User: The target is a DUF3347 domain-containing protein from an unclassified Bacteriovorax.

Target sequence: MKKILVLIILGFSIFAKEAVDPKTKKLLIKSLETNEKLHESYFSYDVKKVVDVKKDLVKSLTKVEHKKIKPIIKNAIKYLKKIANSNSRDDNNKYYHFANVYLIRVINKFDLGEKYQAYYCPMVRKKWIQDISKKEKVHNPYDPTMPHCGGRL

Starting nanobody, numbered sequentially: QVQLVESGGGLVQAGDSLRLSCAASGRTISDYNTAWFRQAPGKEREFVAAISSIFGFTYYADSVRGRFTISKDNAKNTVNLRMNSLKSEDTAIYYCAAVPADPDSGKPISRKDFYWGQGTQVTVSS

Model: All structures and outcomes here are model predictions, untested by experiment.

User: If A35→V/I109→F/R111→W were the only difference from the starting nanobody, would binding remain the same?

Model: No, predicted binding falls sharply, with no reliable pose. Originally, A35 in CDR1 rests against target M123, while I109 and R111 in CDR3 meet target R125, K126 and T145. All the replacements are bulkier, so crowding is plausible.

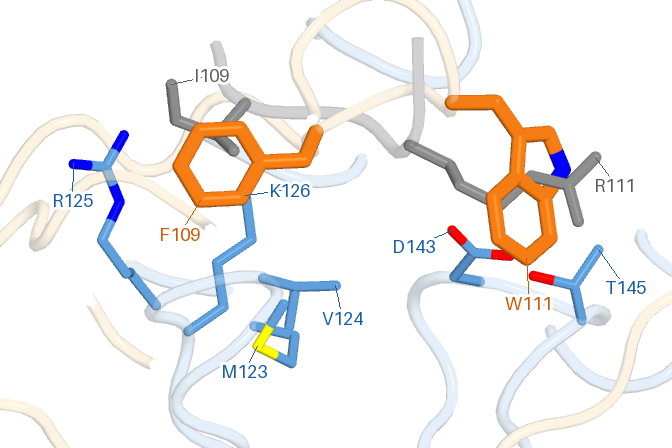
I109→F/R111→W overlaid on the baseline pose near target R125, K126 and T145, with old side chains gray, new ones orange and target residues blue. In every panel, a dashed line is a polar contact in that particular model; the text counts only contacts that most of the models share.

User: If the binder carried N33→S/V99→I/G106→A, would binding get stronger?

Model: No, it is predicted to weaken. N33 in CDR1 hydrogen-bonds to the backbone of target P122, which the shorter serine only grazes. In CDR3, I99 keeps target M123 and adds R125, while position 106 makes no lasting contact. The lost bond may be the cost.

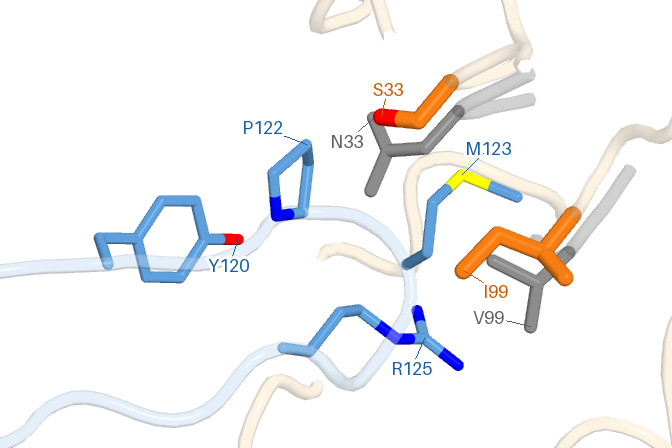
N33→S/V99→I beside target P122, M123 and R125.

User: My colleague thinks A50→I/D102→Q/P103→S binds more poorly than the baseline. Is that true?

Model: Yes, predicted binding is far poorer, and placement is uncertain. A50 in CDR2 lies near target P122 and M123, where isoleucine may not fit. In CDR3, D102 brushes target R125 and P103 leans on it; replacing them removes a complementary charge and a rigid ring.

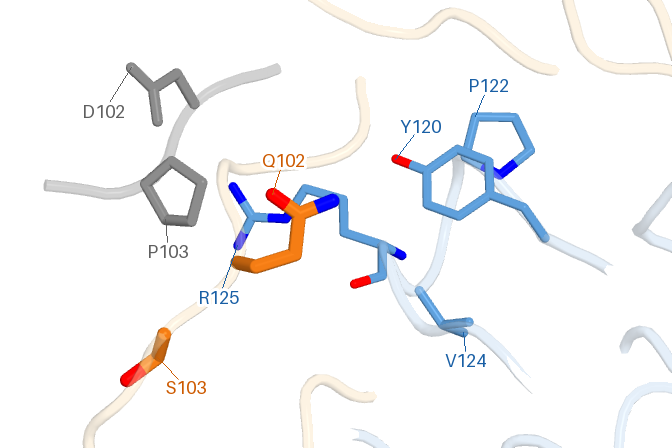
D102→Q/P103→S overlaid on the baseline pose near target R125.

User: Would N33→Q/V99→T leave binding unchanged?

Model: No, predicted binding drops steeply, without a dependable pose. Glutamine may be too long to reproduce N33's bond to target P122, and threonine puts a hydroxyl where V99 meets the nonpolar target M123.

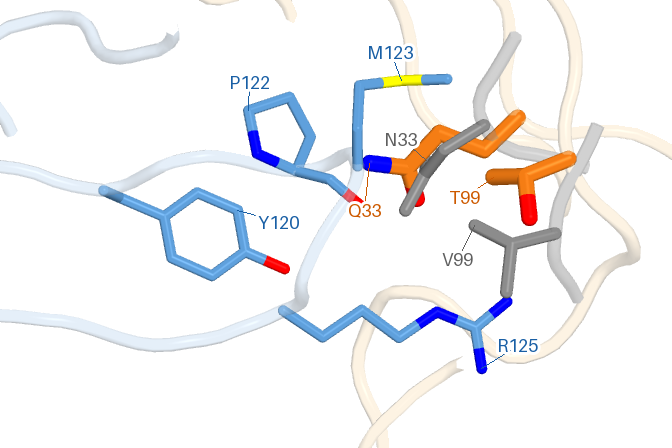
N33→Q/V99→T near target P122 and M123.

User: Would A35→V/R111→G strengthen binding?

Model: No, it is predicted to weaken greatly, and no convincing complex forms. Valine may crowd target M123, while glycine removes the side chain that meets target T145. Neither change is tested alone.

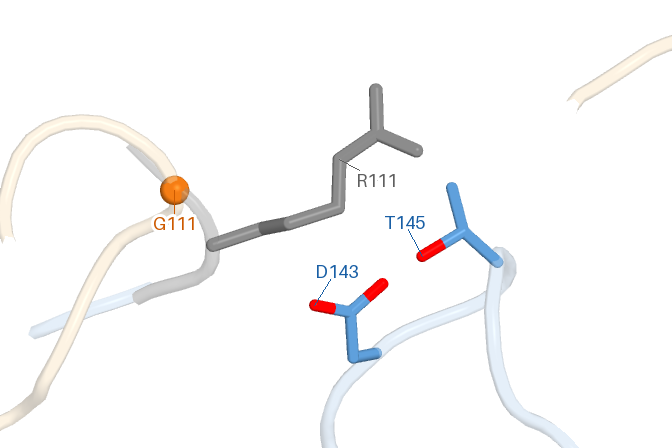
R111→G overlaid on the baseline pose near target D143 and T145.

User: Is my colleague right that S52→V/A101→Q/S110→Y binds worse?

Model: Yes, far worse in the prediction, with no settled pose. S52 in CDR2 skims target P122, and A101 and S110 in CDR3 skim target R125 and D90. Larger residues may lack room at one or more of these sites.

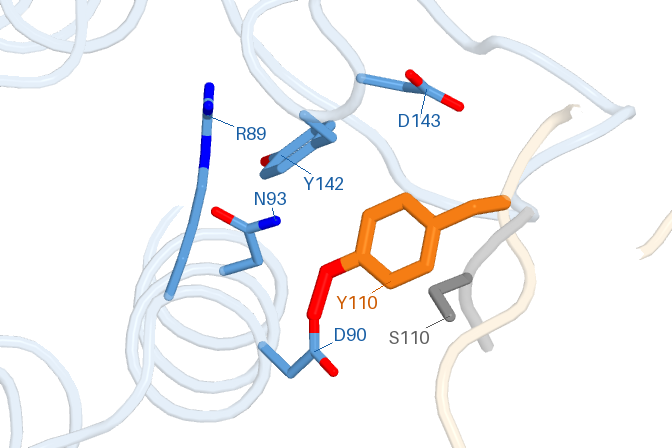
S110→Y near target D90 and D143.

User: With A50→L/I109→P, would binding stay the same?

Model: No, predicted binding decreases greatly, and the pose is unresolved. Leucine adds bulk near target P122 and M123. Proline lacks an amide hydrogen and restricts the backbone, which could disrupt I109's backbone bond to target K126.

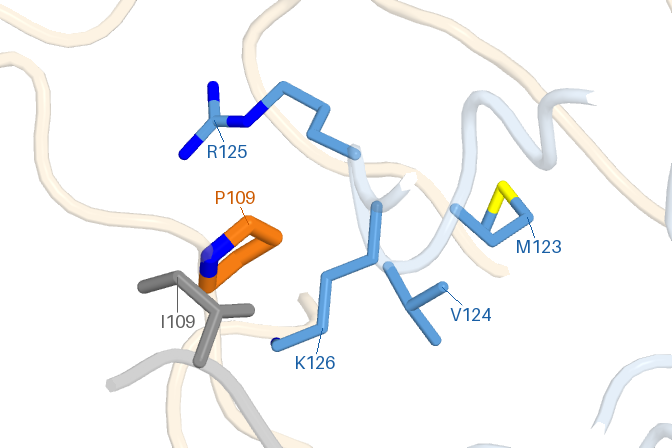
I109→P near target V124, R125 and K126.

User: Would carrying N33→E/S52→R/R111→D improve binding?

Model: No, it is predicted to become much weaker. R52 reaches target Y120, but E33 loses the bond to target P122. D111 puts a negative charge near target D143, probably causing repulsion.

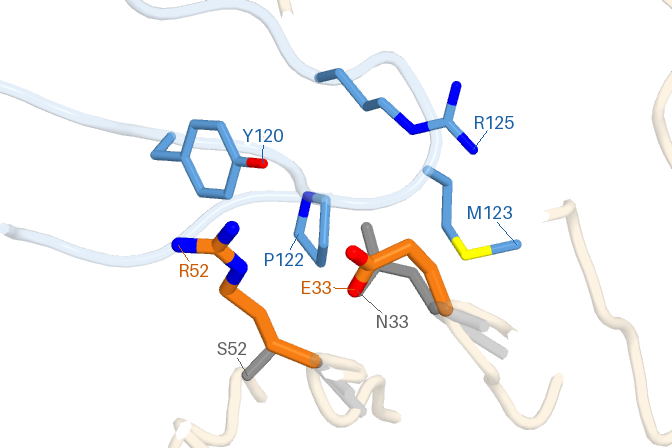
N33→E/S52→R beside target Y120 and P122.

User: My colleague expects K107→E/S110→R to bind more poorly. Do you agree?

Model: No, predicted binding is stronger, and this variant becomes the baseline. In CDR3, R110 turns a glancing contact with target D90 into a salt bridge. Position 107, previously unengaged, makes a backbone hydrogen bond to target K126, and binder D102 settles against target R125. Better charge matching may help, though the changes cannot be credited separately.

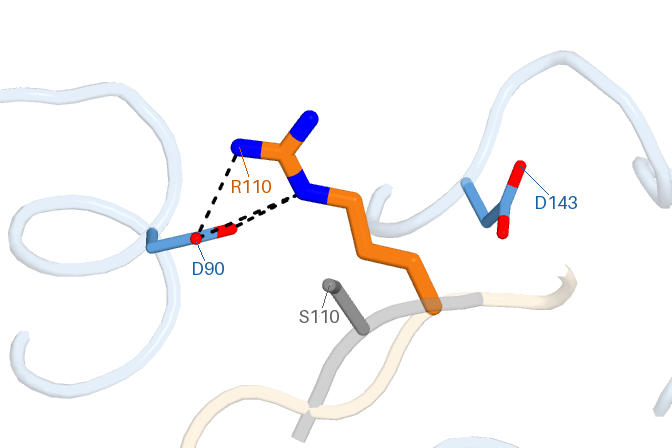
S110→R beside target D90 and D143.

User: If F57→E/I109→V/R110→S were the only difference from this baseline, would binding hold steady?

Model: No, it is predicted to decrease, so the baseline stays. V109 adds backbone hydrogen bonds to target V124 and K126, but S110 gives up the salt bridge to target D90, and binder E107 loses its K126 bond. Position 57 in CDR2 has no lasting contact either way.

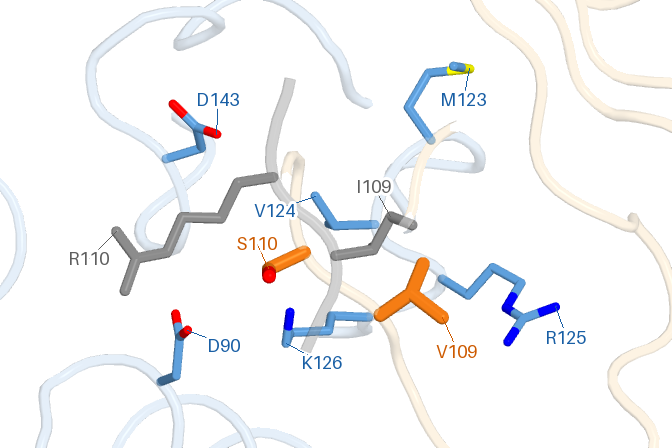
I109→V/R110→S near target D90, V124 and K126.

User: Would N33→F/Y59→T/R111→V make binding stronger?

Model: No, predicted binding is much weaker, in a different pose. F33 contacts target P122 without asparagine's hydrogen bond. Y59 in CDR2 spans target Y120, P122, G150 and G151, whereas threonine reaches only G151 and R152. V111 loses arginine's bond to the target T145 backbone.

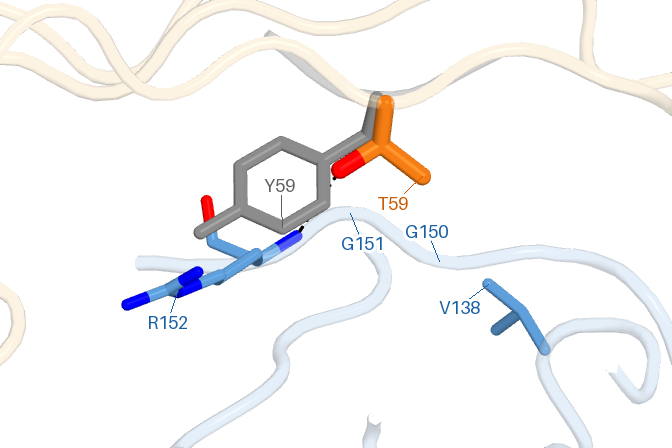
Y59→T near target G150, G151 and R152, with the old binder overlaid on the new pose.

User: Does D102→E/I109→V/R110→S bind more poorly, as my colleague believes?

Model: No, it is predicted to bind more strongly and becomes the baseline. V109 again bonds to target V124 and K126, and S110 now hydrogen-bonds to target D90. Framework F47 regains a backbone bond to target T145.

The earlier variant sharing I109→V/R110→S did worse, so F57→E may hurt, D102→E may help, or both. E102 only brushes target R125, so its contacts do not explain the difference.

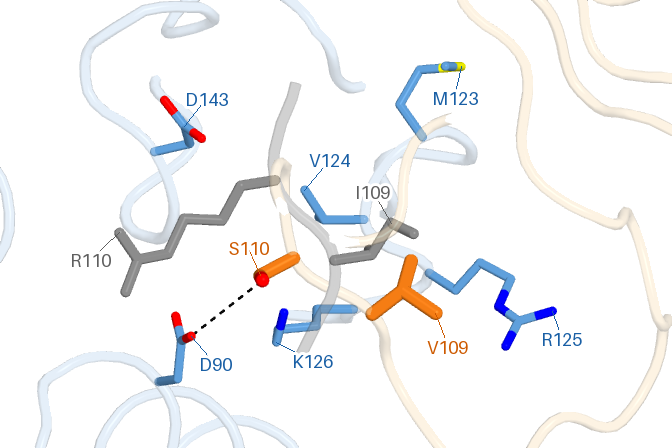
I109→V/R110→S beside target D90, V124 and K126.

User: Would binding be the same with E107→L/V109→I/F114→Y?

Model: No, predicted binding declines. I109 loses valine's backbone bonds to target V124 and K126, while L107 shifts a backbone bond from target R125 to K126. In CDR3, Y114 keeps phenylalanine's contacts with target M123 and M146 and bonds to the M123 backbone, but framework F47 and D62 lose bonds to target T145 and H148.

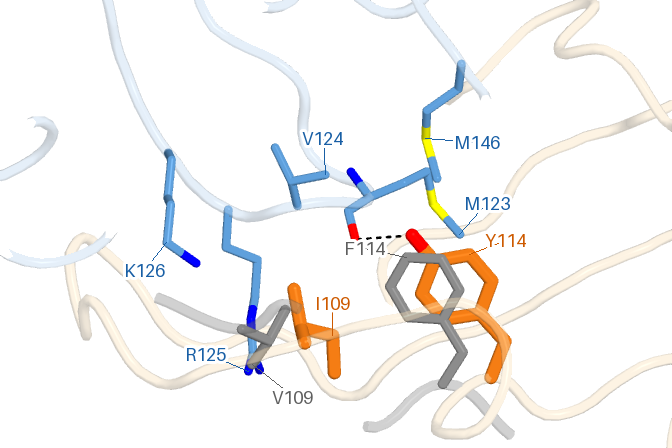
V109→I/F114→Y near target M123, V124, K126 and M146.

User: If the binder carried N33→Y/A35→I, would it bind more tightly?

Model: No, it is predicted to bind far more weakly, with no trustworthy pose. Both changes enlarge CDR1 residues facing target P122 and M123, probably crowding them and sacrificing N33's hydrogen bond.

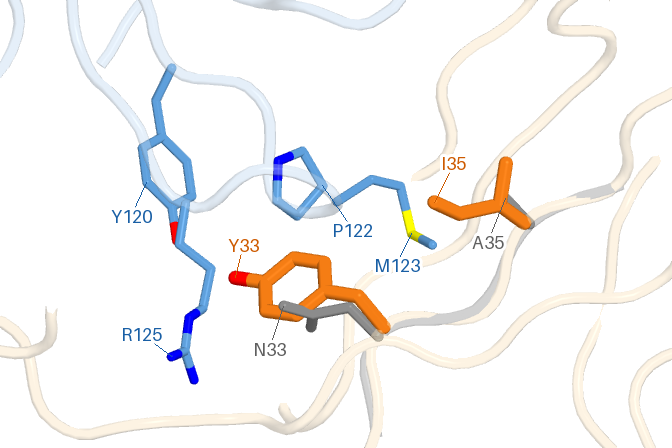
N33→Y/A35→I overlaid on the baseline pose near target P122 and M123.

User: My colleague suspects N33→Y/S52→Q/V109→S binds worse. What is your opinion?

Model: The prediction agrees: much worse, with the placement unclear. N33 and S52 both touch target P122, where larger residues may not fit. Serine also removes V109's nonpolar surface against target V124.

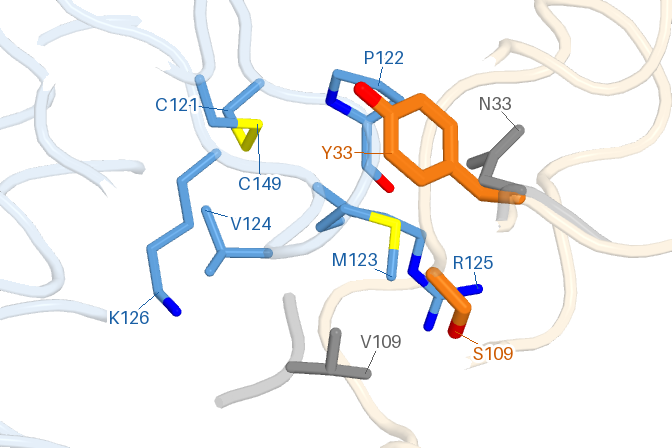
N33→Y/V109→S overlaid on the baseline pose near target P122 and V124.

User: Would S105→N/F114→Y leave binding as it is?

Model: No, predicted binding decreases. Position 105 in CDR3 trades a faint contact with target R125 for one with F98. Y114 again bonds to the target M123 backbone, but binder R111 loses its salt bridge to target D143, and binder P108 leaves target F98. Both Y114 variants lose contacts elsewhere, suggesting that the hydroxyl shifts the fit.

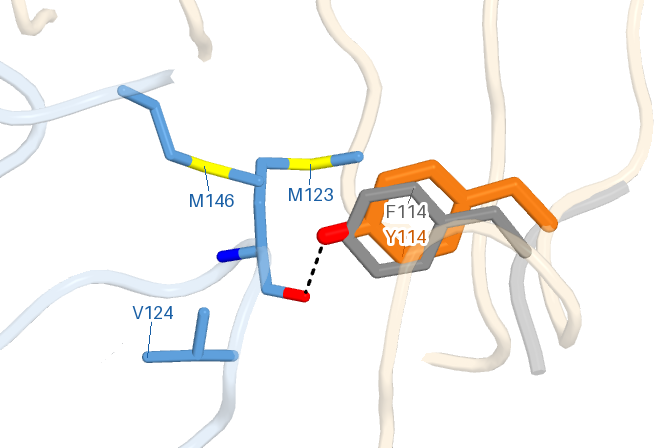
F114→Y beside target M123 and M146.

User: Would E102→P/P108→Y/F114→L give stronger binding?

Model: No, it is predicted to weaken markedly. P102 rests against target R125, but L114 loses target M146 and scarcely reaches M123. In CDR3, P108 nestles among target K94, H97, F98 and K126, whereas tyrosine keeps only H97 and F98. Binder F47 and D62 also lose their backbone bonds.

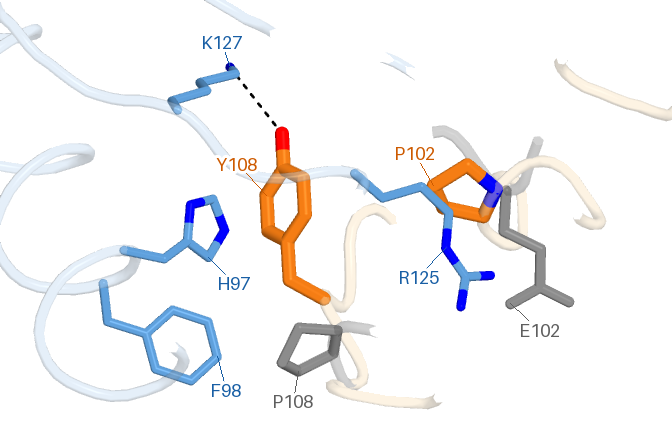
E102→P/P108→Y near target H97, F98 and R125, with the old binder overlaid on the new pose.

User: Which design is best overall?

Model: The one carrying D102→E/K107→E/I109→V, with position 110 back to serine. It is predicted to bind far better than the start, with a confidently modelled interface.

Final sequence: QVQLVESGGGLVQAGDSLRLSCAASGRTISDYNTAWFRQAPGKEREFVAAISSIFGFTYYADSVRGRFTISKDNAKNTVNLRMNSLKSEDTAIYYCAAVPAEPDSGEPVSRKDFYWGQGTQVTVSS

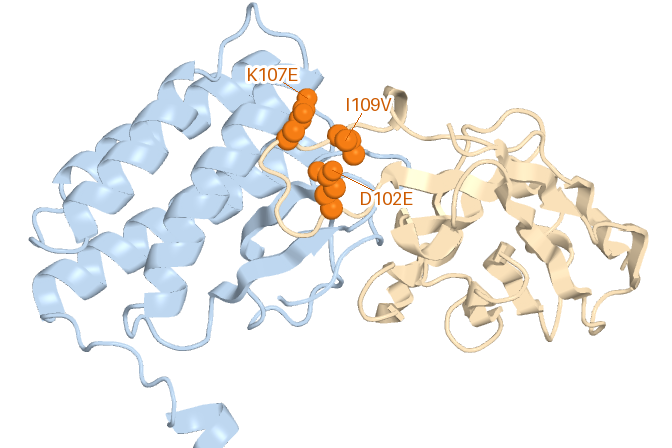
The final complex, with the target pale blue, the binder pale orange and side chains that differ from the start as orange spheres.

User: What does this target want from a binder?

Model: The predictions favor a close fit around target P122 and M123: binder N33 for its hydrogen bond, small residues at 35, 50 and 52, nonpolar V99, and aromatic Y59 and F114. Framework F37 and F47 cover target M146, with F47 and D62 also bonding to target T145 and H148.

In CDR3, they favor backbone bonds from P100, E107 and V109 to target V124 through K126, with compact P108 against target H97 and F98. Charges are complementary: binder R111 pairs with target D143, K112 with target D90, and D62 with target K137. Binder S110 adds a hydrogen bond to D90.

They disfavor replacing binder N33, enlarging 35, 50 or 52, removing the arginine at 111, and putting tyrosine or leucine at 114. Because every variant combines changes, these preferences for individual positions remain inferences.